Shaping a nanobody against PilZ

The target is the pilus assembly protein PilZ from Chromatiales, possibly just one domain of it, and the binder is a nanobody (VHH). All structures and all changes in binding described here are computed, not measured.

Target sequence: MAAGGGLGGGMIHHNIPDKDTLYKSYMPFVKNGGLFIPGHTHIPMGKEIFLTLTLMGSAERLAVASKVVWVTPQGAQSGKTAGIGVQFGRMDQGRTRKQIETYLAGALEKETPTYTM

Starting nanobody: QVQLVESGGGMVQPGGSLRLSCAASGFSVSERFMSWVRRAPGKGPEWVSTIDPNNGDTNYADSVKGRFTISRDNAKNTLYLQMNSLKPEDTALYYCAAYDPSYLDRHWGQGTQVTVSS

Computed backbone of the complex, before any changes:
Amino acid sequence: MAAGGGLGGGMIHHNIPDKDTLYKSYMPFVKNGGLFIPGHTHIPMGKEIFLTLTLMGSAERLAVASKVVWVTPQGAQSGKTAGIGVQFGRMDQGRTRKQIETYLAGALEKETPTYTM
Amino acid sequence: QVQLVESGGGMVQPGGSLRLSCAASGFSVSERFMSWVRRAPGKGPEWVSTIDPNNGDTNYADSVKGRFTISRDNAKNTLYLQMNSLKPEDTALYYCAAYDPSYLDRHWGQGTQVTVSS
Repeated sequence: MAAGGGLGGGMIHHNIPDKDTLYKSYMPFVKNGGLFIPGHTHIPMGKEIFLTLTLMGSAERLAVASKVVWVTPQGAQSGKTAGIGVQFGRMDQGRTRKQIETYLAGALEKETPTYTM
Repeated sequence: QVQLVESGGGMVQPGGSLRLSCAASGFSVSERFMSWVRRAPGKGPEWVSTIDPNNGDTNYADSVKGRFTISRDNAKNTLYLQMNSLKPEDTALYYCAAYDPSYLDRHWGQGTQVTVSS
């Protein structure tokens, strides 16, 4: 529904070029999984958006309804990236989360504290 | 410098209770997504629970919902996990985690072992 605009932020297209960027952007600590996306800081907390996500290691384009659960405004603190964190919607049935976690299998193992971390 | 130190693990019989603590330094627990994650023997990490920094909303994995309660004490800068009605499948190394999406930055504690057996 392009003209209706029920989603204030509309559709977001986001490309993640490599595994390191995906690892840093992925929000495993959010129910159903989530992703931090630079920019779009005009979209308020709680707003629903439709995310089209491309991962460089895959030909598959992921499309997932999401909700904004985090906003970092422009000019916050040194070192902070302005952007939004989105939570993947329940209707995705974990599809997007599973694809990301498959890409990150080795990196997620490093995430848990071990002597290799 | 962000640090997270878990404590409160131990051995307990099925049906018992434990309360885990995670002392945080270098940031306020109210500023970040704070989570508990566990790793059972031979398994990868499993998300357990998160408290949202913006509104305090809590979420739980289906396997622990109704039995575990995440909370925080902002004055003590400490995250908690109250674990009731413990089962053998809850045996795991439990980690406290902090995530600030704007720094693209994750921190983990060393973990605290919980063992549930008769």

Residues are numbered sequentially along each chain, without an antibody numbering scheme. The starting design meets the target with all three binding loops and part of its framework. In CDR1, Phe33 rests on target Met27 and Trp70. In CDR2, Thr50 hydrogen-bonds to the backbone of target Phe29, Pro53 touches target Trp70, and Asn59 lies against target Lys31. CDR3 spreads from the target's helix at Tyr23 and Lys24, across its strand residues Phe36 and Trp70, to its loop around Lys80. In the framework, Trp47 meets target Lys31, while Arg39, Tyr95 and Trp108 sit around target Thr112.

Each design below makes one change to the template, meaning the best design so far, and is compared with it.

Design 1. Binder Asp52 to Phe alters a CDR2 residue that only grazes target Val69. The predicted verdict is improved binding. The new ring lies against target Val30 and Val69, and binder Asn59 gains a hydrogen bond to the backbone of target Lys31. Valines offer nothing to a carboxylate, so a large nonpolar side chain probably suits this patch better. Phe52 joins the template.

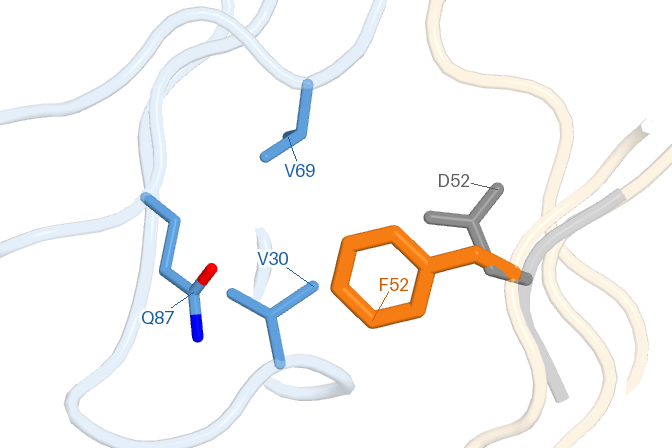
Binder Asp52 to Phe, with the old side chain in gray, the new one in orange, and target Val30, Val69 and Gln87 in blue. Here and below, any dashes link polar atoms that lie close in one sampled model; only those that persist from model to model count as bonds in the text.

Design 2. Binder Leu104 to Tyr replaces a CDR3 side chain resting on target Lys24. For this change, predicted binding is higher. Tyrosine keeps the same partner, and the gains appear elsewhere in the loop: binder Tyr99 hydrogen-bonds to the backbone of target Tyr26, binder Asp100 forms a salt bridge with target Lys80, and binder Pro101 reaches target Met27. A flat ring may lie well along the lysine's hydrocarbon stem and help seat CDR3. Tyr104 is carried forward with Phe52.

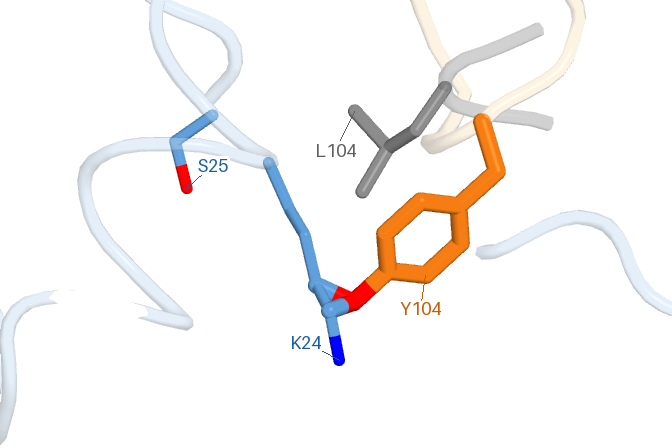
Binder Leu104 to Tyr, with target Lys24 and Ser25.

Design 3. Binder Thr50 to Val puts a methyl in place of the hydroxyl on a CDR2 residue that hydrogen-bonds to the backbone of target Phe29. In the prediction, this seems to hurt binding badly. Valine touches Phe29 but makes no such bond. Binder Asn59 and Tyr60 also lose their hydrogen bonds to target Lys31, as does Asn59 to target Gln87, and some new packing elsewhere does not compensate. Since valine is nearly the shape of threonine, the missing hydroxyl is the likely cause.

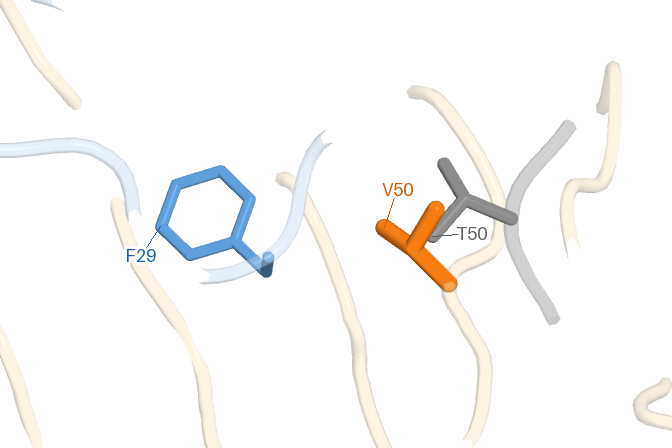
Binder Thr50 to Val, beside target Phe29.

Design 4. Binder Tyr104 to Phe removes the hydroxyl from the CDR3 ring lying on target Lys24. With the binder modified this way, its computed affinity holds about steady. Phenylalanine still covers Lys24 and also touches target Tyr23. This suggests that tyrosine's advantage over leucine comes mostly from the ring. The template keeps Tyr104.

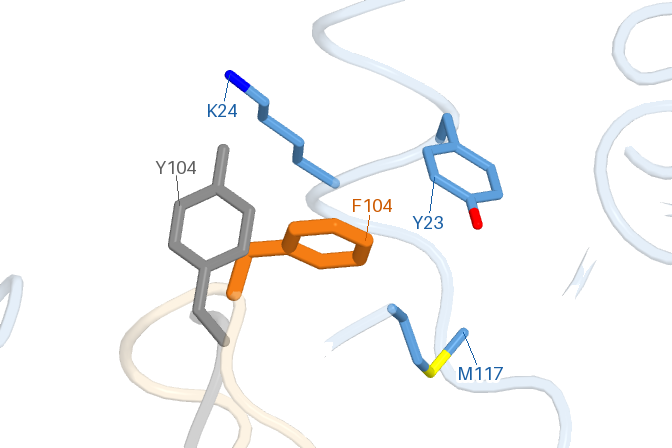
Binder Tyr104 to Phe, with target Tyr23, Lys24 and Met117.

Design 5. Binder Arg106 to Met changes a CDR3 residue that hydrogen-bonds to the backbone of target Tyr26 and leans on target Pro28. Under this change, expected affinity moves sharply downward. The variant cannot be placed reliably on the target, so its contacts are unknown. Methionine is also long and flexible, but it lacks arginine's charge and hydrogen-bond donors, which this stretch of target backbone plausibly favors.

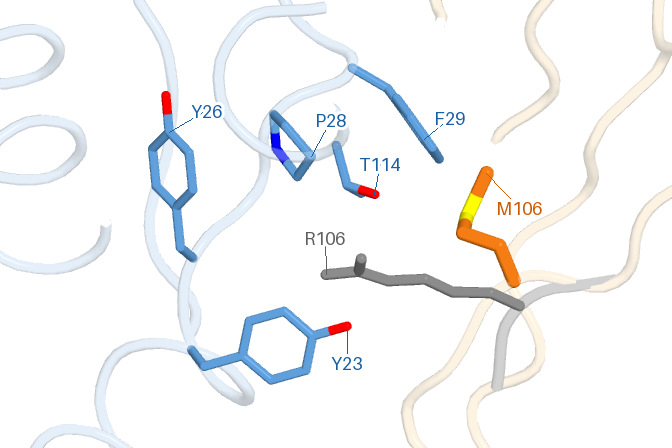
Binder Arg106 to Met, laid onto the template's pose, with target Tyr23, Tyr26 and Pro28.

Design 6. Binder Phe52 to Met exchanges the CDR2 ring spanning target Val30 and Val69 for a flexible chain. The computed verdict is reduced binding. Methionine touches only Val30, and binder Tyr99 loses its bond to the backbone of target Tyr26. Both side chains are nonpolar, so phenylalanine's edge probably lies in being broad enough to cover both valines.

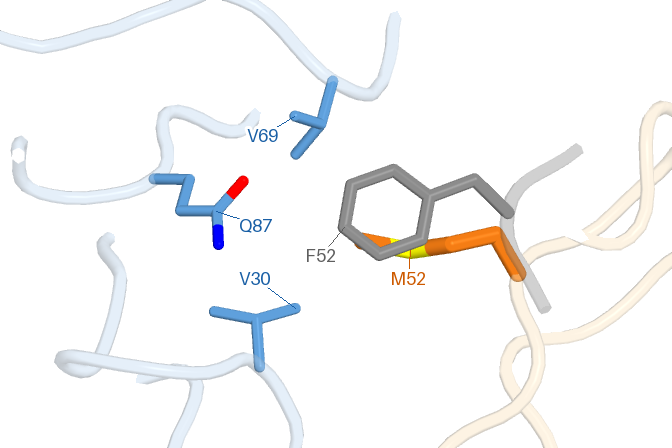
Binder Phe52 to Met, with target Val30, Val69 and Gln87.

Design 7. Binder Tyr99 to Pro replaces a CDR3 residue that sits against target Met27 and Phe29 and hydrogen-bonds to the backbone of target Tyr26. Here, modelled binding is far lower. No dependable arrangement of the complex emerges. Proline has neither the reach nor the hydroxyl of tyrosine, and it restricts the backbone, so lost contacts and a distorted loop are both possible causes.

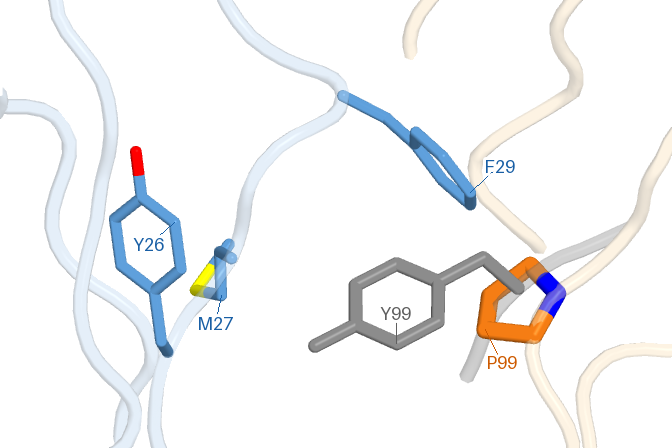
Binder Tyr99 to Pro, overlaid on the template's pose, with target Tyr26, Met27 and Phe29.

Design 8. Binder Thr50 to Gly removes the side chain from the CDR2 residue bonded to the backbone of target Phe29. By the calculation, this appears to hurt binding greatly. Glycine has no consistent contact with the target, and binder Asn59 again loses its hydrogen bonds to target Lys31 and Gln87. Valine causes the same loss, which suggests that threonine helps hold this part of CDR2 in position.

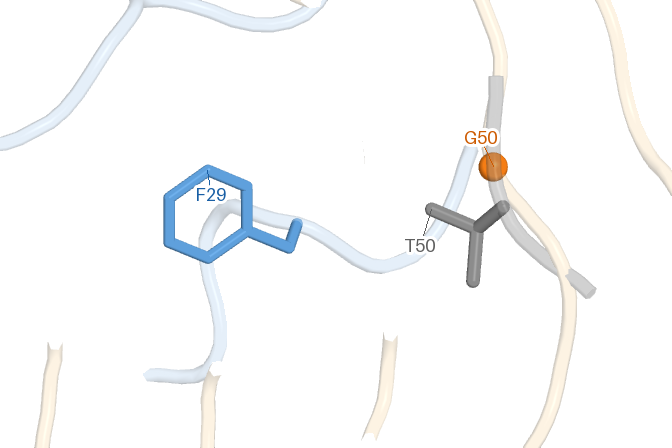
Binder Thr50 to Gly, beside target Phe29.

Design 9. Binder Pro101 to Asn puts a polar amide at a CDR3 position nestled among target Met27, Phe36 and Trp70. Through this change, predicted affinity falls steeply. Asparagine touches Trp70 and hydrogen-bonds to it, but leaves Met27 and Phe36. Binder Tyr99 also lets go of target Tyr26 and Met27, and binder Asp100 of target Trp70. The new hydrogen bond apparently cannot repay the lost nonpolar packing and the disturbance to the loop.

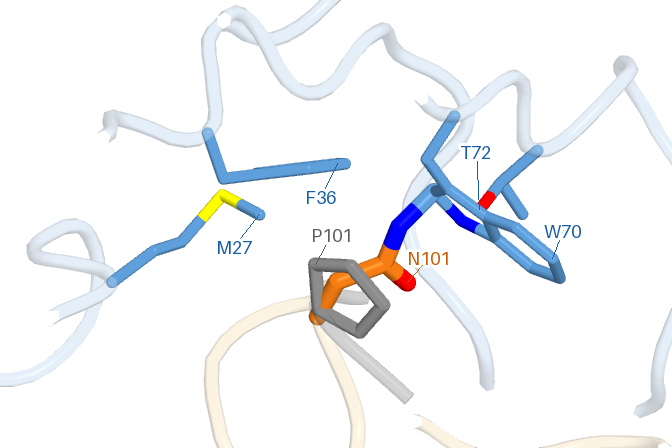
Binder Pro101 to Asn, with target Met27, Phe36, Trp70 and Thr72.

Design 10. Binder Pro53 to Glu introduces a charge at a CDR2 position resting on target Trp70. Computed affinity moves a long way downward. The prediction does not settle on a bound position, so any explanation is tentative. Proline rings often stack well on tryptophan and stiffen turns, and a flexible, charged glutamate may give up both benefits.

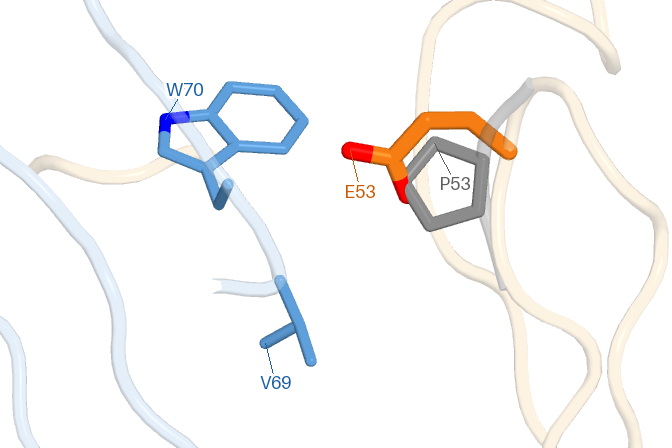
Binder Pro53 to Glu, laid onto the template's pose, with target Val69 and Trp70.

Design 11. Binder Pro101 to Trp brings a large aromatic group to the CDR3 site touching target Met27, Phe36 and Trp70. The modelled verdict is greatly reduced binding. Tryptophan keeps those partners and adds target Gly85, so its own contacts do not explain the result. However, binder Tyr99 loses its bond to target Tyr26, and binder Asp100 parts from target Trp70. The added bulk, or the loss of proline's rigidity, may unsettle the loop.

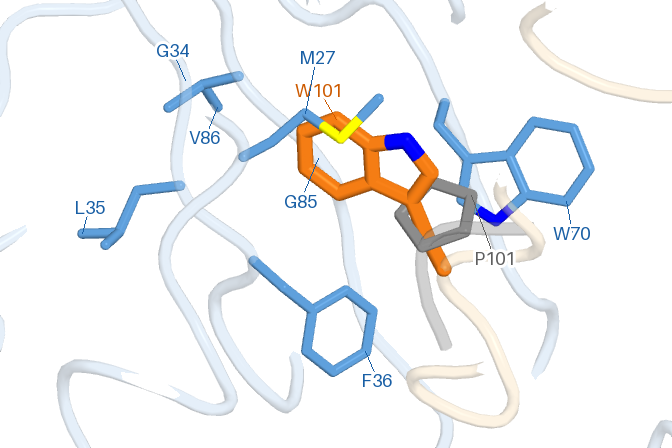
Binder Pro101 to Trp, with target residues including Met27, Phe36, Trp70 and Gly85.

Design 12. Binder Pro101 to Ser places a small polar residue where proline meets target Met27, Phe36 and Trp70. This seems to hurt predicted binding severely. The complex is too uncertain for its contacts to be read. Excess bulk cannot be the problem with serine, which points toward something all the replacements so far lack: proline's compact ring and its hold on the backbone.

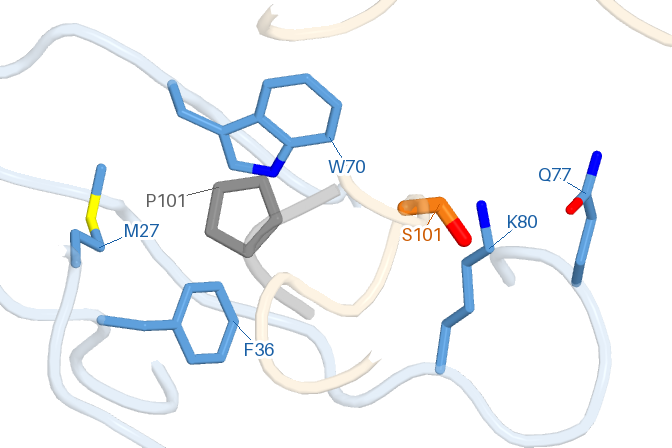
Binder Pro101 to Ser, overlaid on the template's pose, with target Met27, Phe36 and Trp70.

Design 13. Binder Thr50 to Phe sets an aromatic ring at the CDR2 position that hydrogen-bonds to the backbone of target Phe29. With this modification, expected affinity falls sharply. There is no trustworthy placement of the variant to inspect. Like valine and glycine, phenylalanine has no hydroxyl, and it may also be too large for a spot so near the target's main chain.

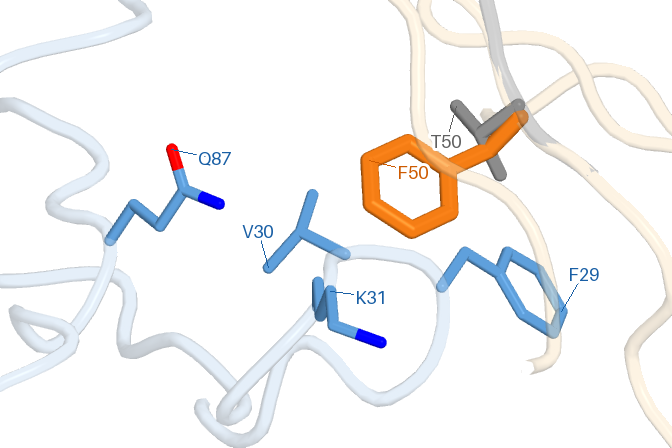
Binder Thr50 to Phe, laid onto the template's pose, with target Phe29, Val30, Lys31 and Gln87.

Design 14. Binder Pro101 to Arg gives a long, positive side chain to the CDR3 residue lying against target Met27, Phe36 and Trp70. Under this change, predicted affinity moves downward. The binder shifts on the target, and Arg101 touches Trp70 and makes backbone hydrogen bonds with target Trp70 and Thr72. Binder Phe33 trades target Met27 and Val30 for Phe29, and binder Asn59 loses target Gln87. Meanwhile, framework Arg39 gains a salt bridge with target Glu109 and a hydrogen bond to target Thr112. These new polar contacts may explain why losing proline costs less here.

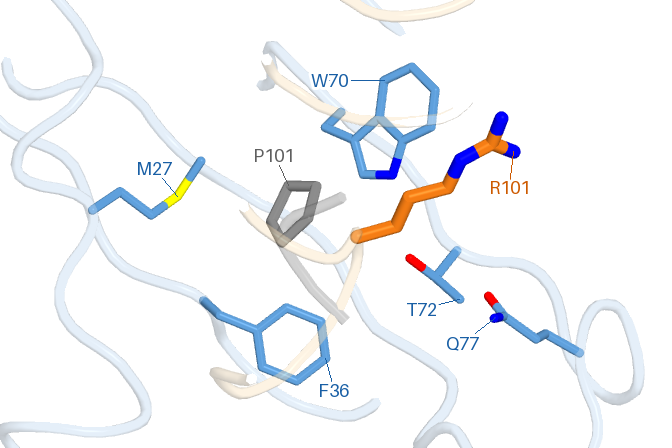
Binder Pro101 to Arg, with target Met27, Phe36, Trp70 and Thr72.

Design 15. Binder Thr50 to Ile puts a branched, nonpolar side chain at the CDR2 position bonded to the backbone of target Phe29. As modelled, this seems very harmful to binding. How the variant would sit remains unresolved. Replacements that are smaller, similar in size and larger have all fared poorly, and the simplest inference is that they miss threonine's hydroxyl.

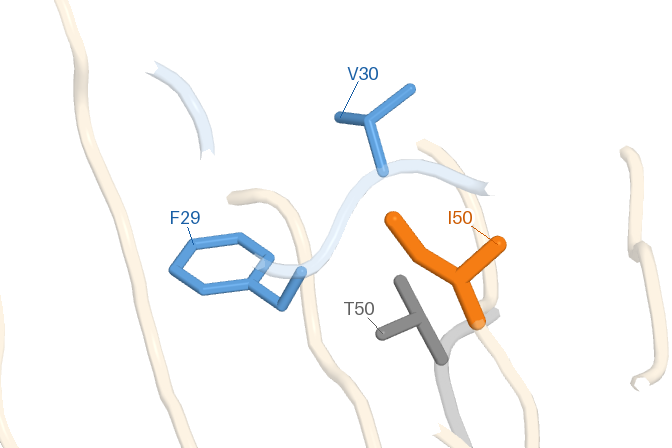
Binder Thr50 to Ile, with target Phe29 and Val30.

Design 16. Binder Ser35 to Tyr enlarges a CDR1 residue that only brushes target Phe29. Through this change, the binder's predicted affinity rises by a wide margin. The tyrosine presses against Phe29, and binder Phe33 now does too. Binder Tyr104 gains contact with target Ser25, and binder Tyr99 moves its hydrogen bond from the backbone of target Tyr26 to that of Lys24. Binder Asp100 loses both its contact with target Trp70 and its salt bridge with target Lys80. The ring probably fills space that serine leaves empty, a gain that seems to outweigh those losses. Tyr35 joins Phe52 and Tyr104 in the template.

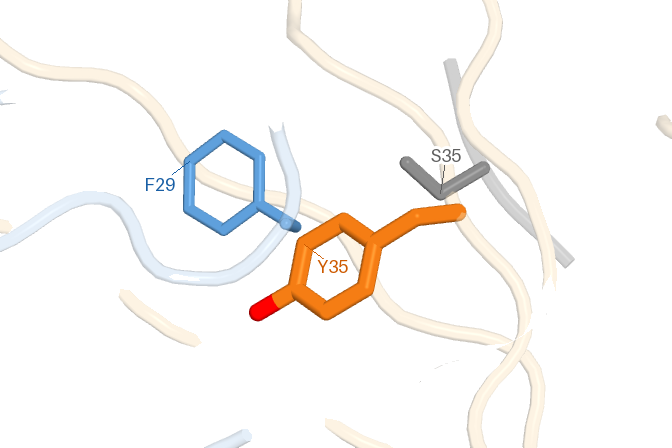
Binder Ser35 to Tyr, beside target Phe29.

Design 17. Binder Tyr104 to Glu substitutes an acid for the CDR3 ring, which now touches target Lys24, Ser25 and Phe36. Under this change, computed affinity moves steeply downward. Glutamate retains only the contact with Lys24 and forms no salt bridge with it. Farther off, binder Thr50 loses its packing against target Phe29, and binder Asn59 its hydrogen bonds to target Lys31 and Gln87. The lysine appears to serve here as a surface for a ring more than as a partner for a charge. The template keeps Tyr104.

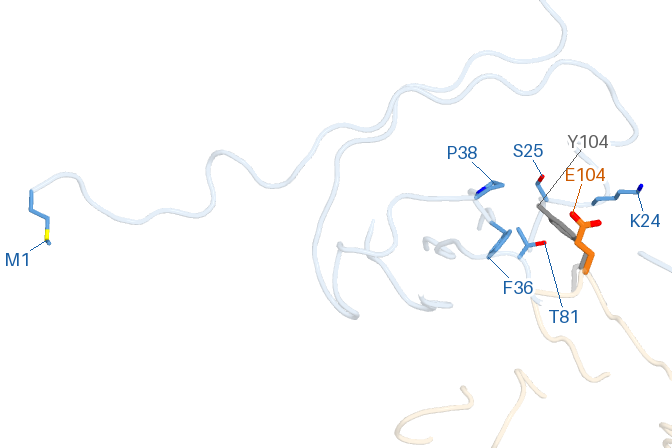
Binder Tyr104 to Glu, with target residues including Lys24, Ser25 and Phe36.

The best design overall is design 16, which carries Ser35 to Tyr, Asp52 to Phe and Leu104 to Tyr. It is predicted to bind far better than the starting nanobody, and its interface is modelled with confidence.

Final nanobody: QVQLVESGGGMVQPGGSLRLSCAASGFSVSERFMYWVRRAPGKGPEWVSTIFPNNGDTNYADSVKGRFTISRDNAKNTLYLQMNSLKPEDTALYYCAAYDPSYYDRHWGQGTQVTVSS

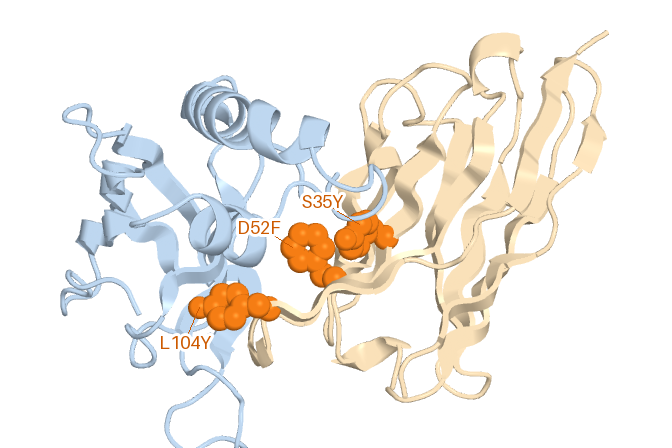
The whole final complex, with the target in pale blue, the binder in pale orange, and the side chains that differ from the start as orange spheres.

Against this target, the predictions favor covering the nonpolar surface formed by its Met27, Phe29, Val30, Phe36, Val69 and Trp70. Aromatic side chains do much of that work: binder Tyr35 on target Phe29, binder Phe52 across the two valines, and binder Tyr99 on target Met27 and Phe29. Binder position 104 also prefers a ring, with Tyr and Phe about equal against target Lys24. Binder Phe33 and Trp47 lie on the nonpolar surface too, although no design tests them.

The predictions also favor keeping binder Thr50 and Arg106, which hydrogen-bond to the target's backbone, and binder Pro53 and Pro101, whose compact, rigid rings meet target Trp70. They argue against removing those hydrogen-bonding groups, replacing either proline, putting proline at binder position 99, or placing an acid at binder position 52, 53 or 104. The favored approach is to add aromatic bulk where the binder only just reaches a nonpolar patch, while leaving its polar anchors and prolines in place.